Designing a minibinder against a bacterial EthD domain-containing protein

The site on this bacterial EthD domain-containing protein mixes oily leucine and phenylalanine side chains with charged and polar groups. The chemical problem for a small helical binder was to cover the oily parts without stranding the polar ones away from water. All structures described here, and whether each change helped or hurt binding, were computed predictions that no measurement confirmed.

Target sequence: MIRMLFCLHRLPSLSLAEFQTYWLETHAPLVARHAPAIGLALYRQHHRLDDPVLGALLKGRRTDGAFDGVAELGWNSEADLLGGGSDPARRAANRALFEDEQRFIDLACSPIFFARSHTIVGD

Starting binder, 63 residues: SALDERYLAFLERYLPEVYRAVRELLAAGNPEAADFVVDFNYGMDLEEFEEERERVEEWRRRR

Modelled complex:
């Protein structure tokens, strides 16, 4: 499975809570609705925890510039990812998702990359 | 194809880094990947790009 990791910083106007609420309650249903059109087989949201105890465990590590969350997308193949070329339904889905991302994500500082996942411990 | 000569001319003028990536993929014989570059990042056809040009240019400056 090909993964895409989207490492998110929120818009400066949003609190972490406002960003996480919009992301899970507004954006996630939009992704789920468009998943077939973009060939998406997996969608996970990793929300940054703002717990003082957990934060204290990271003392001595670099935590400045931490992302507010990471979106994890997955496709079963390159063919599913590419979708056989230009397709109006795929184009409309990508436009809707991109327009919604601009409502809560600071795109200029939110890097994105393709990855392969290797499970060493766990399921 | 969605990436006709008019569309490519638009990309070359307003989104030159995207244009270079698209041209490289087309030259490598991978038109599906070339379409993906535009569809994933913008989801717009040429008419939509021309209507949204100022927003696309502003957004490019942020990237």
């Amino acid at each position: 499975m090909i993964r895409m990791l989207f490492c998110l910083h929120r818009l400066p106007s949003l609190s972490l809570a406002e960003f996480q609420t919009y992301w899970l309650e507004t954006h996630a249903p939009l992704v789920a609705r468009h998943a077939p059109a973009i060939g998406l087989a997996l969608y996970r949201q990793h929300h940054r925890l703002d717990d003082p105890v957990l934060g204290a465990l990271l003392k001595g590590r670099r935590t400045d510039g931490a992302f507010d969350g990471v979106a994890e997308l997955g496709w079963n193949s390159e063919a599913d990812l590419l979708g056989g070329g230009s397709d109006p339904a795929r184009r409309a889905a990508n436009r809707a998702l991109f327009e919604d991302e601009q409502r809560f994500i600071d795109l200029a500082c939110s890097p994105i990359f393709f990855a392969r996942s290797h499970t060493i411990v766990g399921d | 194809s969605a990436l006709d000569e008019r569309y490519l001319a638009f990309l070359e003028r307003y989104l030159p880094e995207v244009y270079r990536a698209v041209r490289e993929l087309l030259a490598a014989g991978n038109p599906e990947a070339a379409d993906f570059v535009v569809d994933f990042n913008y989801g717009m056809d040429l008419e939509e790009f021309e209507e949204e040009r100022e927003r696309v240019e502003e957004w490019r400056r942020r990237r």

The first design made the swap E32D, shortening an acidic side chain in the binder's second helix. The starting binder had no reliable pose, so its Glu32 had no assignable partner. The design ranked about level with the start and was not kept. Asp32 was modelled against target Leu82 and Gly84, hydrogen bonding to the Gly85 backbone, but these contacts brought no clear advantage.

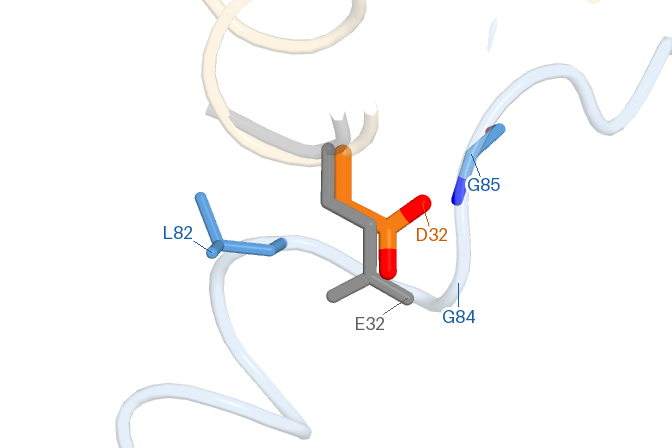
E32D beside target Leu82, Gly84 and Gly85, with the old side chain gray, the new one orange and target residues blue. Throughout, dashed lines are the polar contacts of just the one model drawn; the text goes by what most predictions agree on, which may be fewer bonds.

Next, F36N + M44F replaced a second-helix ring with a small amide and a loop methionine with a ring; neither old residue had defined contacts. The predicted effect was negative. The binder still lacked a settled position, leaving no contacts to explain the result.

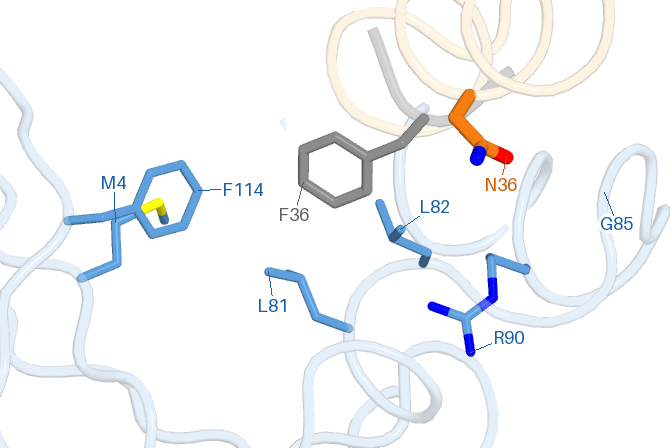
F36N with target Met4, Leu81, Leu82, Gly85, Arg90 and Phe114.

A2E + D35Q + N41Q changed one residue near the binder's N-terminus and two in its second helix, again without known partners. This design ranked lower than the start. Its placement also remained uncertain, so the cause was unclear.

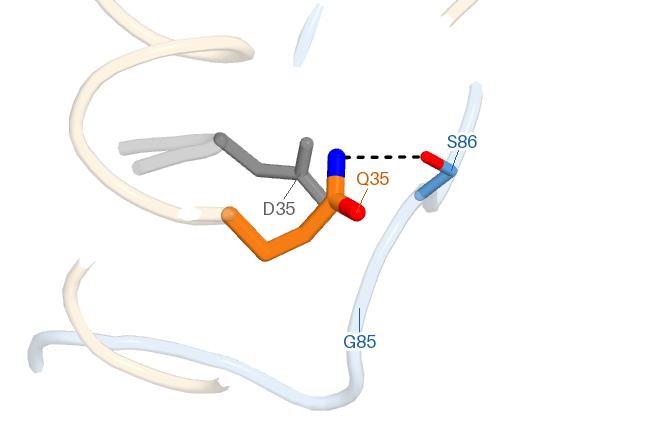
D35Q beside target Gly85 and Ser86.

N30R put a long, positive side chain in place of binder Asn30, a loop residue with no established contacts. The design ranked far higher and became the running best. The binder now had a defined pose, with Arg30 forming a salt bridge to target Glu78. That charge pair probably helped to settle it in one orientation.

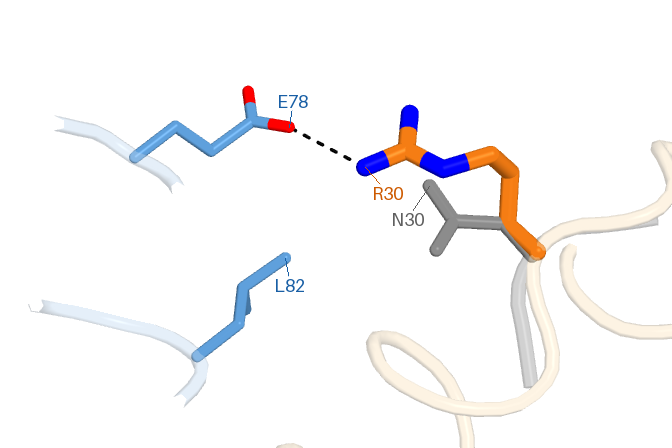
N30R with target Glu78 and Leu82.

On that background came A2H + D35N + F36Y. Binder Ala2 had grazed target Ser86 and Arg91, Asp35 had rested on Gly85 and Ser86 with a hydrogen bond to the latter's backbone, and Phe36 had lain against Leu81, Leu82 and Phe114. The predicted effect was positive, and all three swaps were carried forward.

His2 hydrogen bonded to target Ser86 and Arg91, while Asn35 kept only the Gly85 contact. Tyr36 met target Leu82, Gly85 and Arg90, with a hydrogen bond to Asn94 and a main-chain one to Gly85. Binder Phe40 also gained target Trp75 and Leu81. Added polar pairing and packing may both have helped, though no swap could be credited alone.

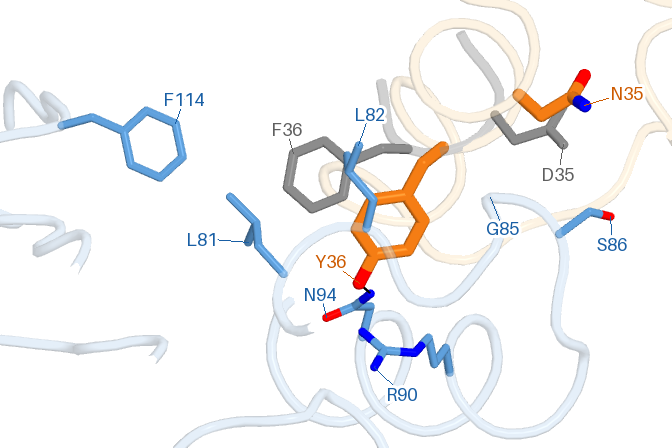
F36Y and D35N among target Leu81, Leu82, Gly85, Ser86, Arg90, Asn94 and Phe114.

Y36E + M44F exchanged that tyrosine for an acid and altered binder Met44, which had leaned on target Arg95. It ranked far lower. Glu36 touched target Leu82 and formed a salt bridge with Arg90, while Phe44 found no lasting partner. The charge pair apparently could not make up for losing the ring, the methionine contact, or both.

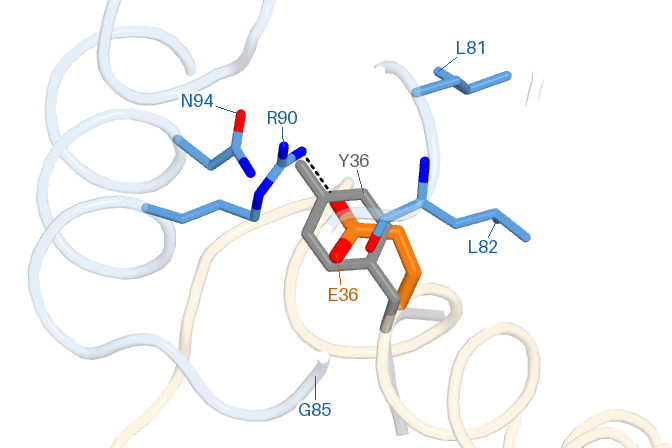
Y36E with target Leu81, Leu82, Gly85, Arg90 and Asn94.

Y36K changed only the binder's tyrosine, the partner of target Leu82, Gly85, Arg90 and Asn94. The predicted effect was strongly negative. The binder no longer had a dependable pose. A flexible, positive lysine was probably a poor substitute for a flat ring between a leucine and an arginine of like charge.

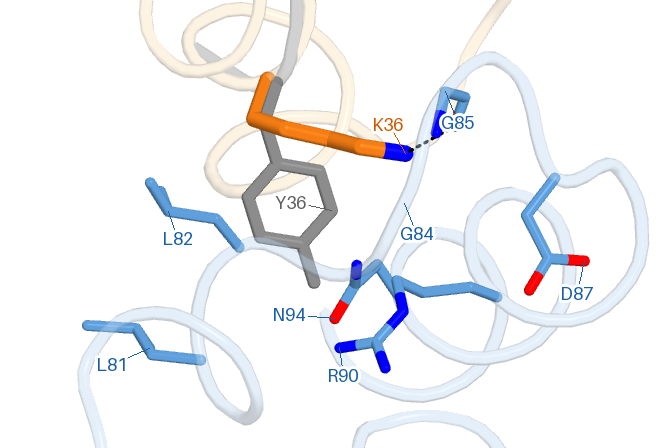
Y36K near target Leu81, Leu82, Asp87, Arg90 and Asn94.

E32D + N35D addressed binder Glu32, which had only brushed target Leu82, Gly84 and Gly85, and Asn35, which had sat on Gly85. The pair ranked higher and became the running best. Asp32 remained at the fringe, Asp35 moved onto target Ser86, and binder His2 lost its hydrogen bond to Arg91. These contacts did not clearly explain the gain, though restoring a negative charge may have suited this arginine-rich surface.

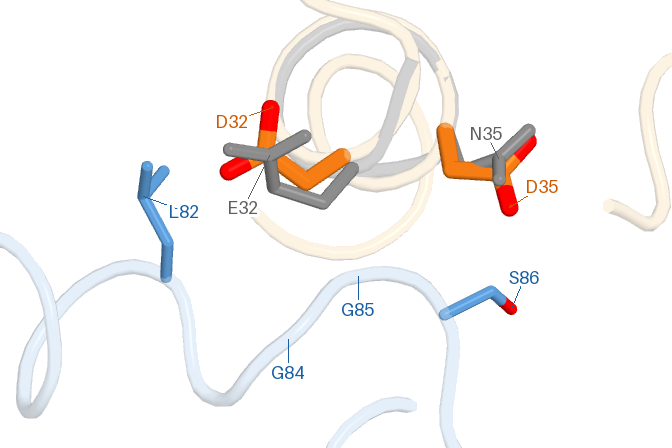
E32D and N35D beside target Leu82, Gly84, Gly85 and Ser86.

In A9R + D39T, the binder's first-helix Ala9 had made no regular contact. Its second-helix Asp39 had hydrogen bonded to target Ser86, packed and formed a salt bridge with Arg91, and made a backbone hydrogen bond to Asn94. The design ranked lower. Arg9 stayed free, and Thr39 retained Ser86 and the packing on Arg91 but neither the salt bridge nor the Asn94 bond. Losing the carboxylate was the likelier cause.

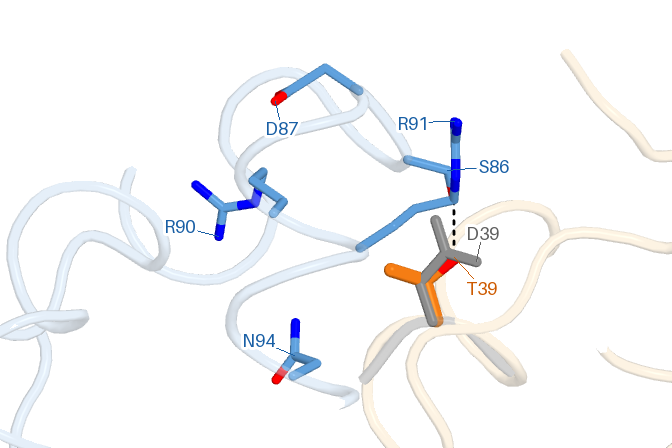
D39T with target Ser86, Asp87, Arg90, Arg91 and Asn94.

Y36T + Y42L removed two rings from the binder's second helix. Tyr36 had engaged target Leu82, Arg90 and Asn94, and Tyr42 had lain against Phe98. A large negative effect was predicted. Thr36 hydrogen bonded to target Arg90 and the Leu82 backbone, but Leu42 lost Phe98, binder Phe40 lost target Phe114, and binder Asp39 lost its salt bridge. The smaller side chains probably covered the oily surface less well, although their shares could not be separated.

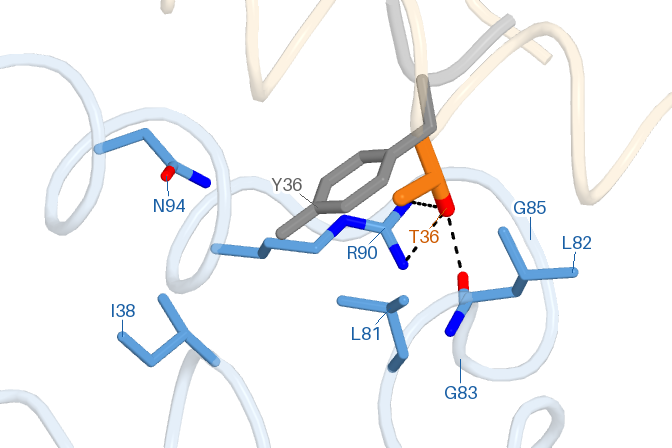
Y36T among target Ile38, Leu81, Leu82, Arg90 and Asn94.

D32E + Y36N + E52M involved the binder's peripheral Asp32, the same Tyr36, and third-helix Glu52, which had formed a salt bridge with target Arg95. The combination ranked lower. Glu32 stayed peripheral, Asn36 hydrogen bonded much as threonine had, and Met52 merely skimmed target Gln102. Losing the ring and the salt bridges of binder Glu52 and Asp39 plausibly outweighed new packing, such as binder Trp59 on target Leu107.

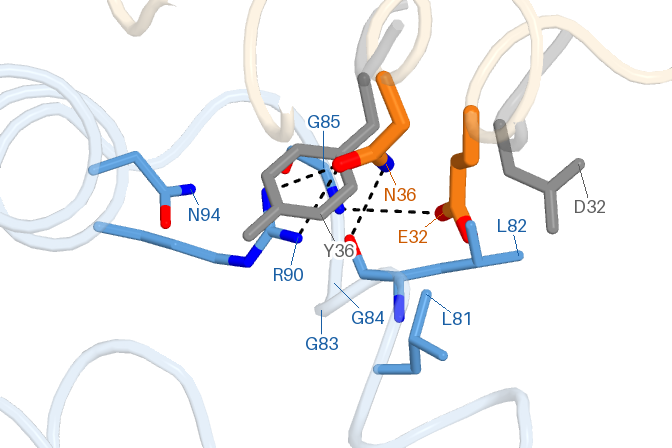
Y36N and D32E near target Leu82, Gly83, Gly84, Gly85, Arg90 and Asn94.

D39T was then made alone, removing the binder acid that paired with target Arg91. This design ranked far lower than the running best. Thr39 again touched target Ser86 and Arg91 without a salt bridge, supporting the inference that charge mattered here. The contacts did not show why the drop had been milder alongside A9R.

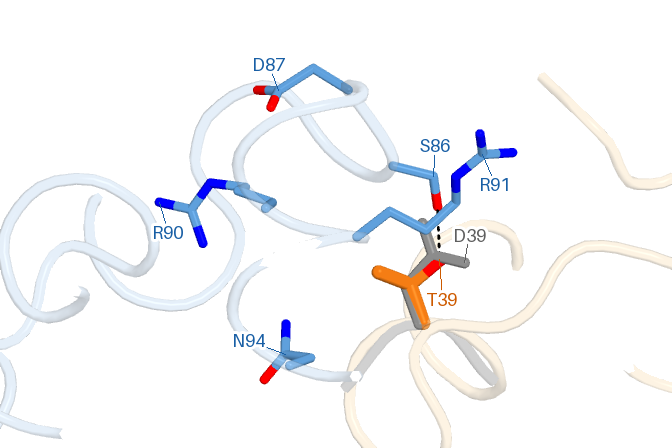
D39T beside target Ser86, Asp87, Arg90, Arg91 and Asn94.

A9R + P31E + Y36F changed two binder residues without steady partners and removed the hydroxyl of Tyr36, which had hydrogen bonded to target Asn94. The predicted effect was negative. Arg9 and Glu31 stayed unengaged, and Phe36 lay on target Leu81 and Leu82, no longer on Arg90. Binder Asp39 lost its salt bridge and its Asn94 bond. The thinner polar network may have been responsible, but the other two swaps could also have contributed.

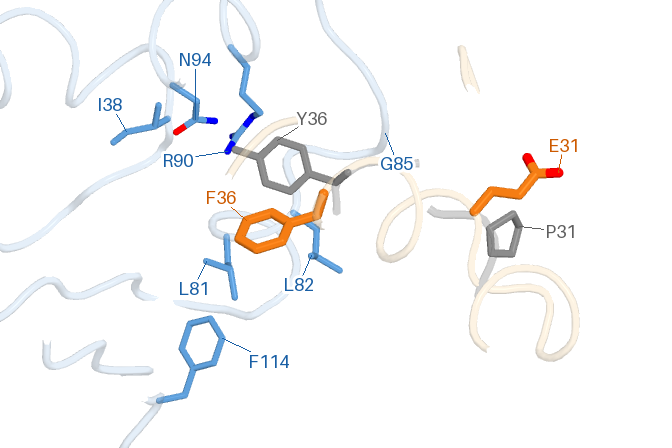
Y36F and P31E with target Leu81, Leu82, Arg90, Asn94 and Phe114.

E48G + R55E altered the binder's third helix. Glu48 had formed a salt bridge with target Arg95, and Arg55 had paired with Glu99 while sitting near the like charge of Arg95. The result ranked far lower. Neither new residue held a target contact, so any relief of repulsion seemingly failed to repay the lost bridges. Glycine may also have weakened the helix.

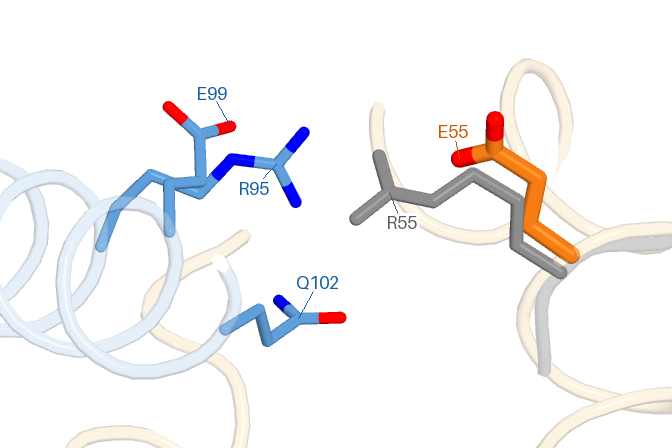
R55E with target Arg95, Glu99 and Gln102.

L11H + Y36F combined a swap at the binder's first-helix Leu11, which had no lasting contact, with another at Tyr36, still against target Leu82, Arg90 and Asn94. It ranked higher and became the running best. The pose shifted: Phe36 kept Leu82 and Arg90, while binder His11 and Phe10 met target Phe98. Binder Tyr7 reached target Gln102, and binder Arg6 paired with target Asp106, although the bridge from Arg30 to target Glu78 was lost. Recruiting the first helix probably explained the gain. Since Y36F had also appeared in a lower-ranking design, His11 was a plausible trigger, but it was never tested alone.

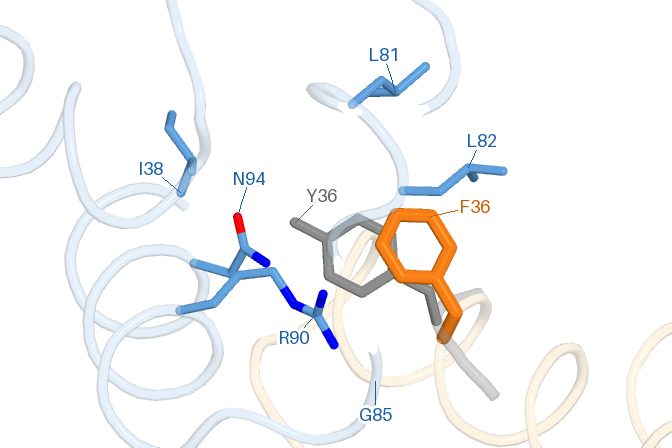
Y36F among target Ile38, Leu81, Leu82, Gly85, Arg90 and Asn94.

F10R + G43E replaced binder Phe10, which had nestled against target Phe98, Leu107 and Ala108, and loop residue Gly43, which had lightly touched Arg91, Asn94 and Arg95. The predicted effect was large and negative. Glu43 formed a salt bridge with target Arg91, but Arg10 found no stable partner. The pose moved again, restoring binder Arg30's bridge while breaking contacts made by Arg6, Tyr7 and His11. A charge in place of the hydrophobic ring probably dislodged the first helix, though Glu43 may also have pulled on the pose.

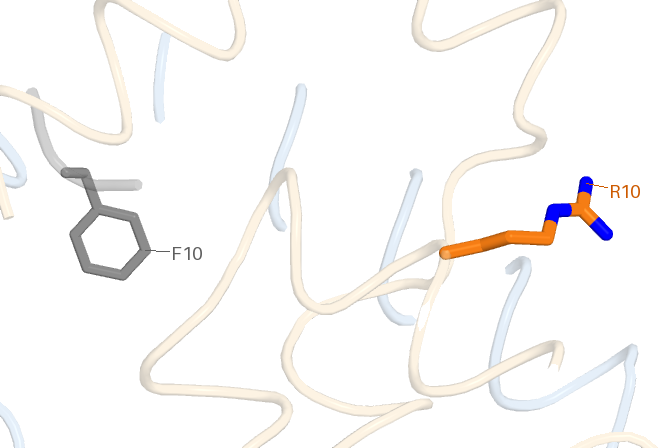
F10R, with the old binder laid onto the new pose and no target residue near enough to draw.

The best design overall was the one produced by L11H + Y36F. It ranked far higher than the start and had a confidently predicted interface. Because positions 35 and 36 had returned to their original residues, its net changes were A2H + L11H + N30R + E32D.

Final binder sequence: SHLDERYLAFHERYLPEVYRAVRELLAAGRPDAADFVVDFNYGMDLEEFEEERERVEEWRRRR

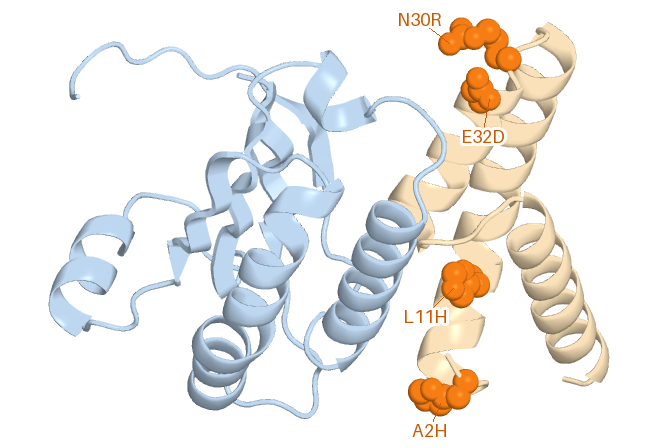
The final complex, with the target pale blue, the binder pale orange and side chains that differ from the start as orange spheres.

The predictions favored aromatic side chains on the target's oily patches: binder Phe36 on Leu82 and Arg90, Phe40 on Met4, Leu81 and Phe114, and Phe10, His11 and Tyr42 around Phe98. Position 36 accepted phenylalanine or tyrosine depending on context. Around these rings they favored complementary charges, with binder Asp39 beside target Arg90 and Arg91 (bridging to Arg90 in the final pose), Glu48 facing Arg95, and Arg6 facing Asp106. Arginine at binder position 30 gave a large predicted gain, though its bridge was absent from the final pose. The predictions argued against small polar or charged residues at 36 and against losing the acid at 39. On the evidence of combined swaps only, they also disfavored removing the rings at 10 and 42 or the third helix's salt bridges. New polar contacts did not rescue any design that gave up an interface ring.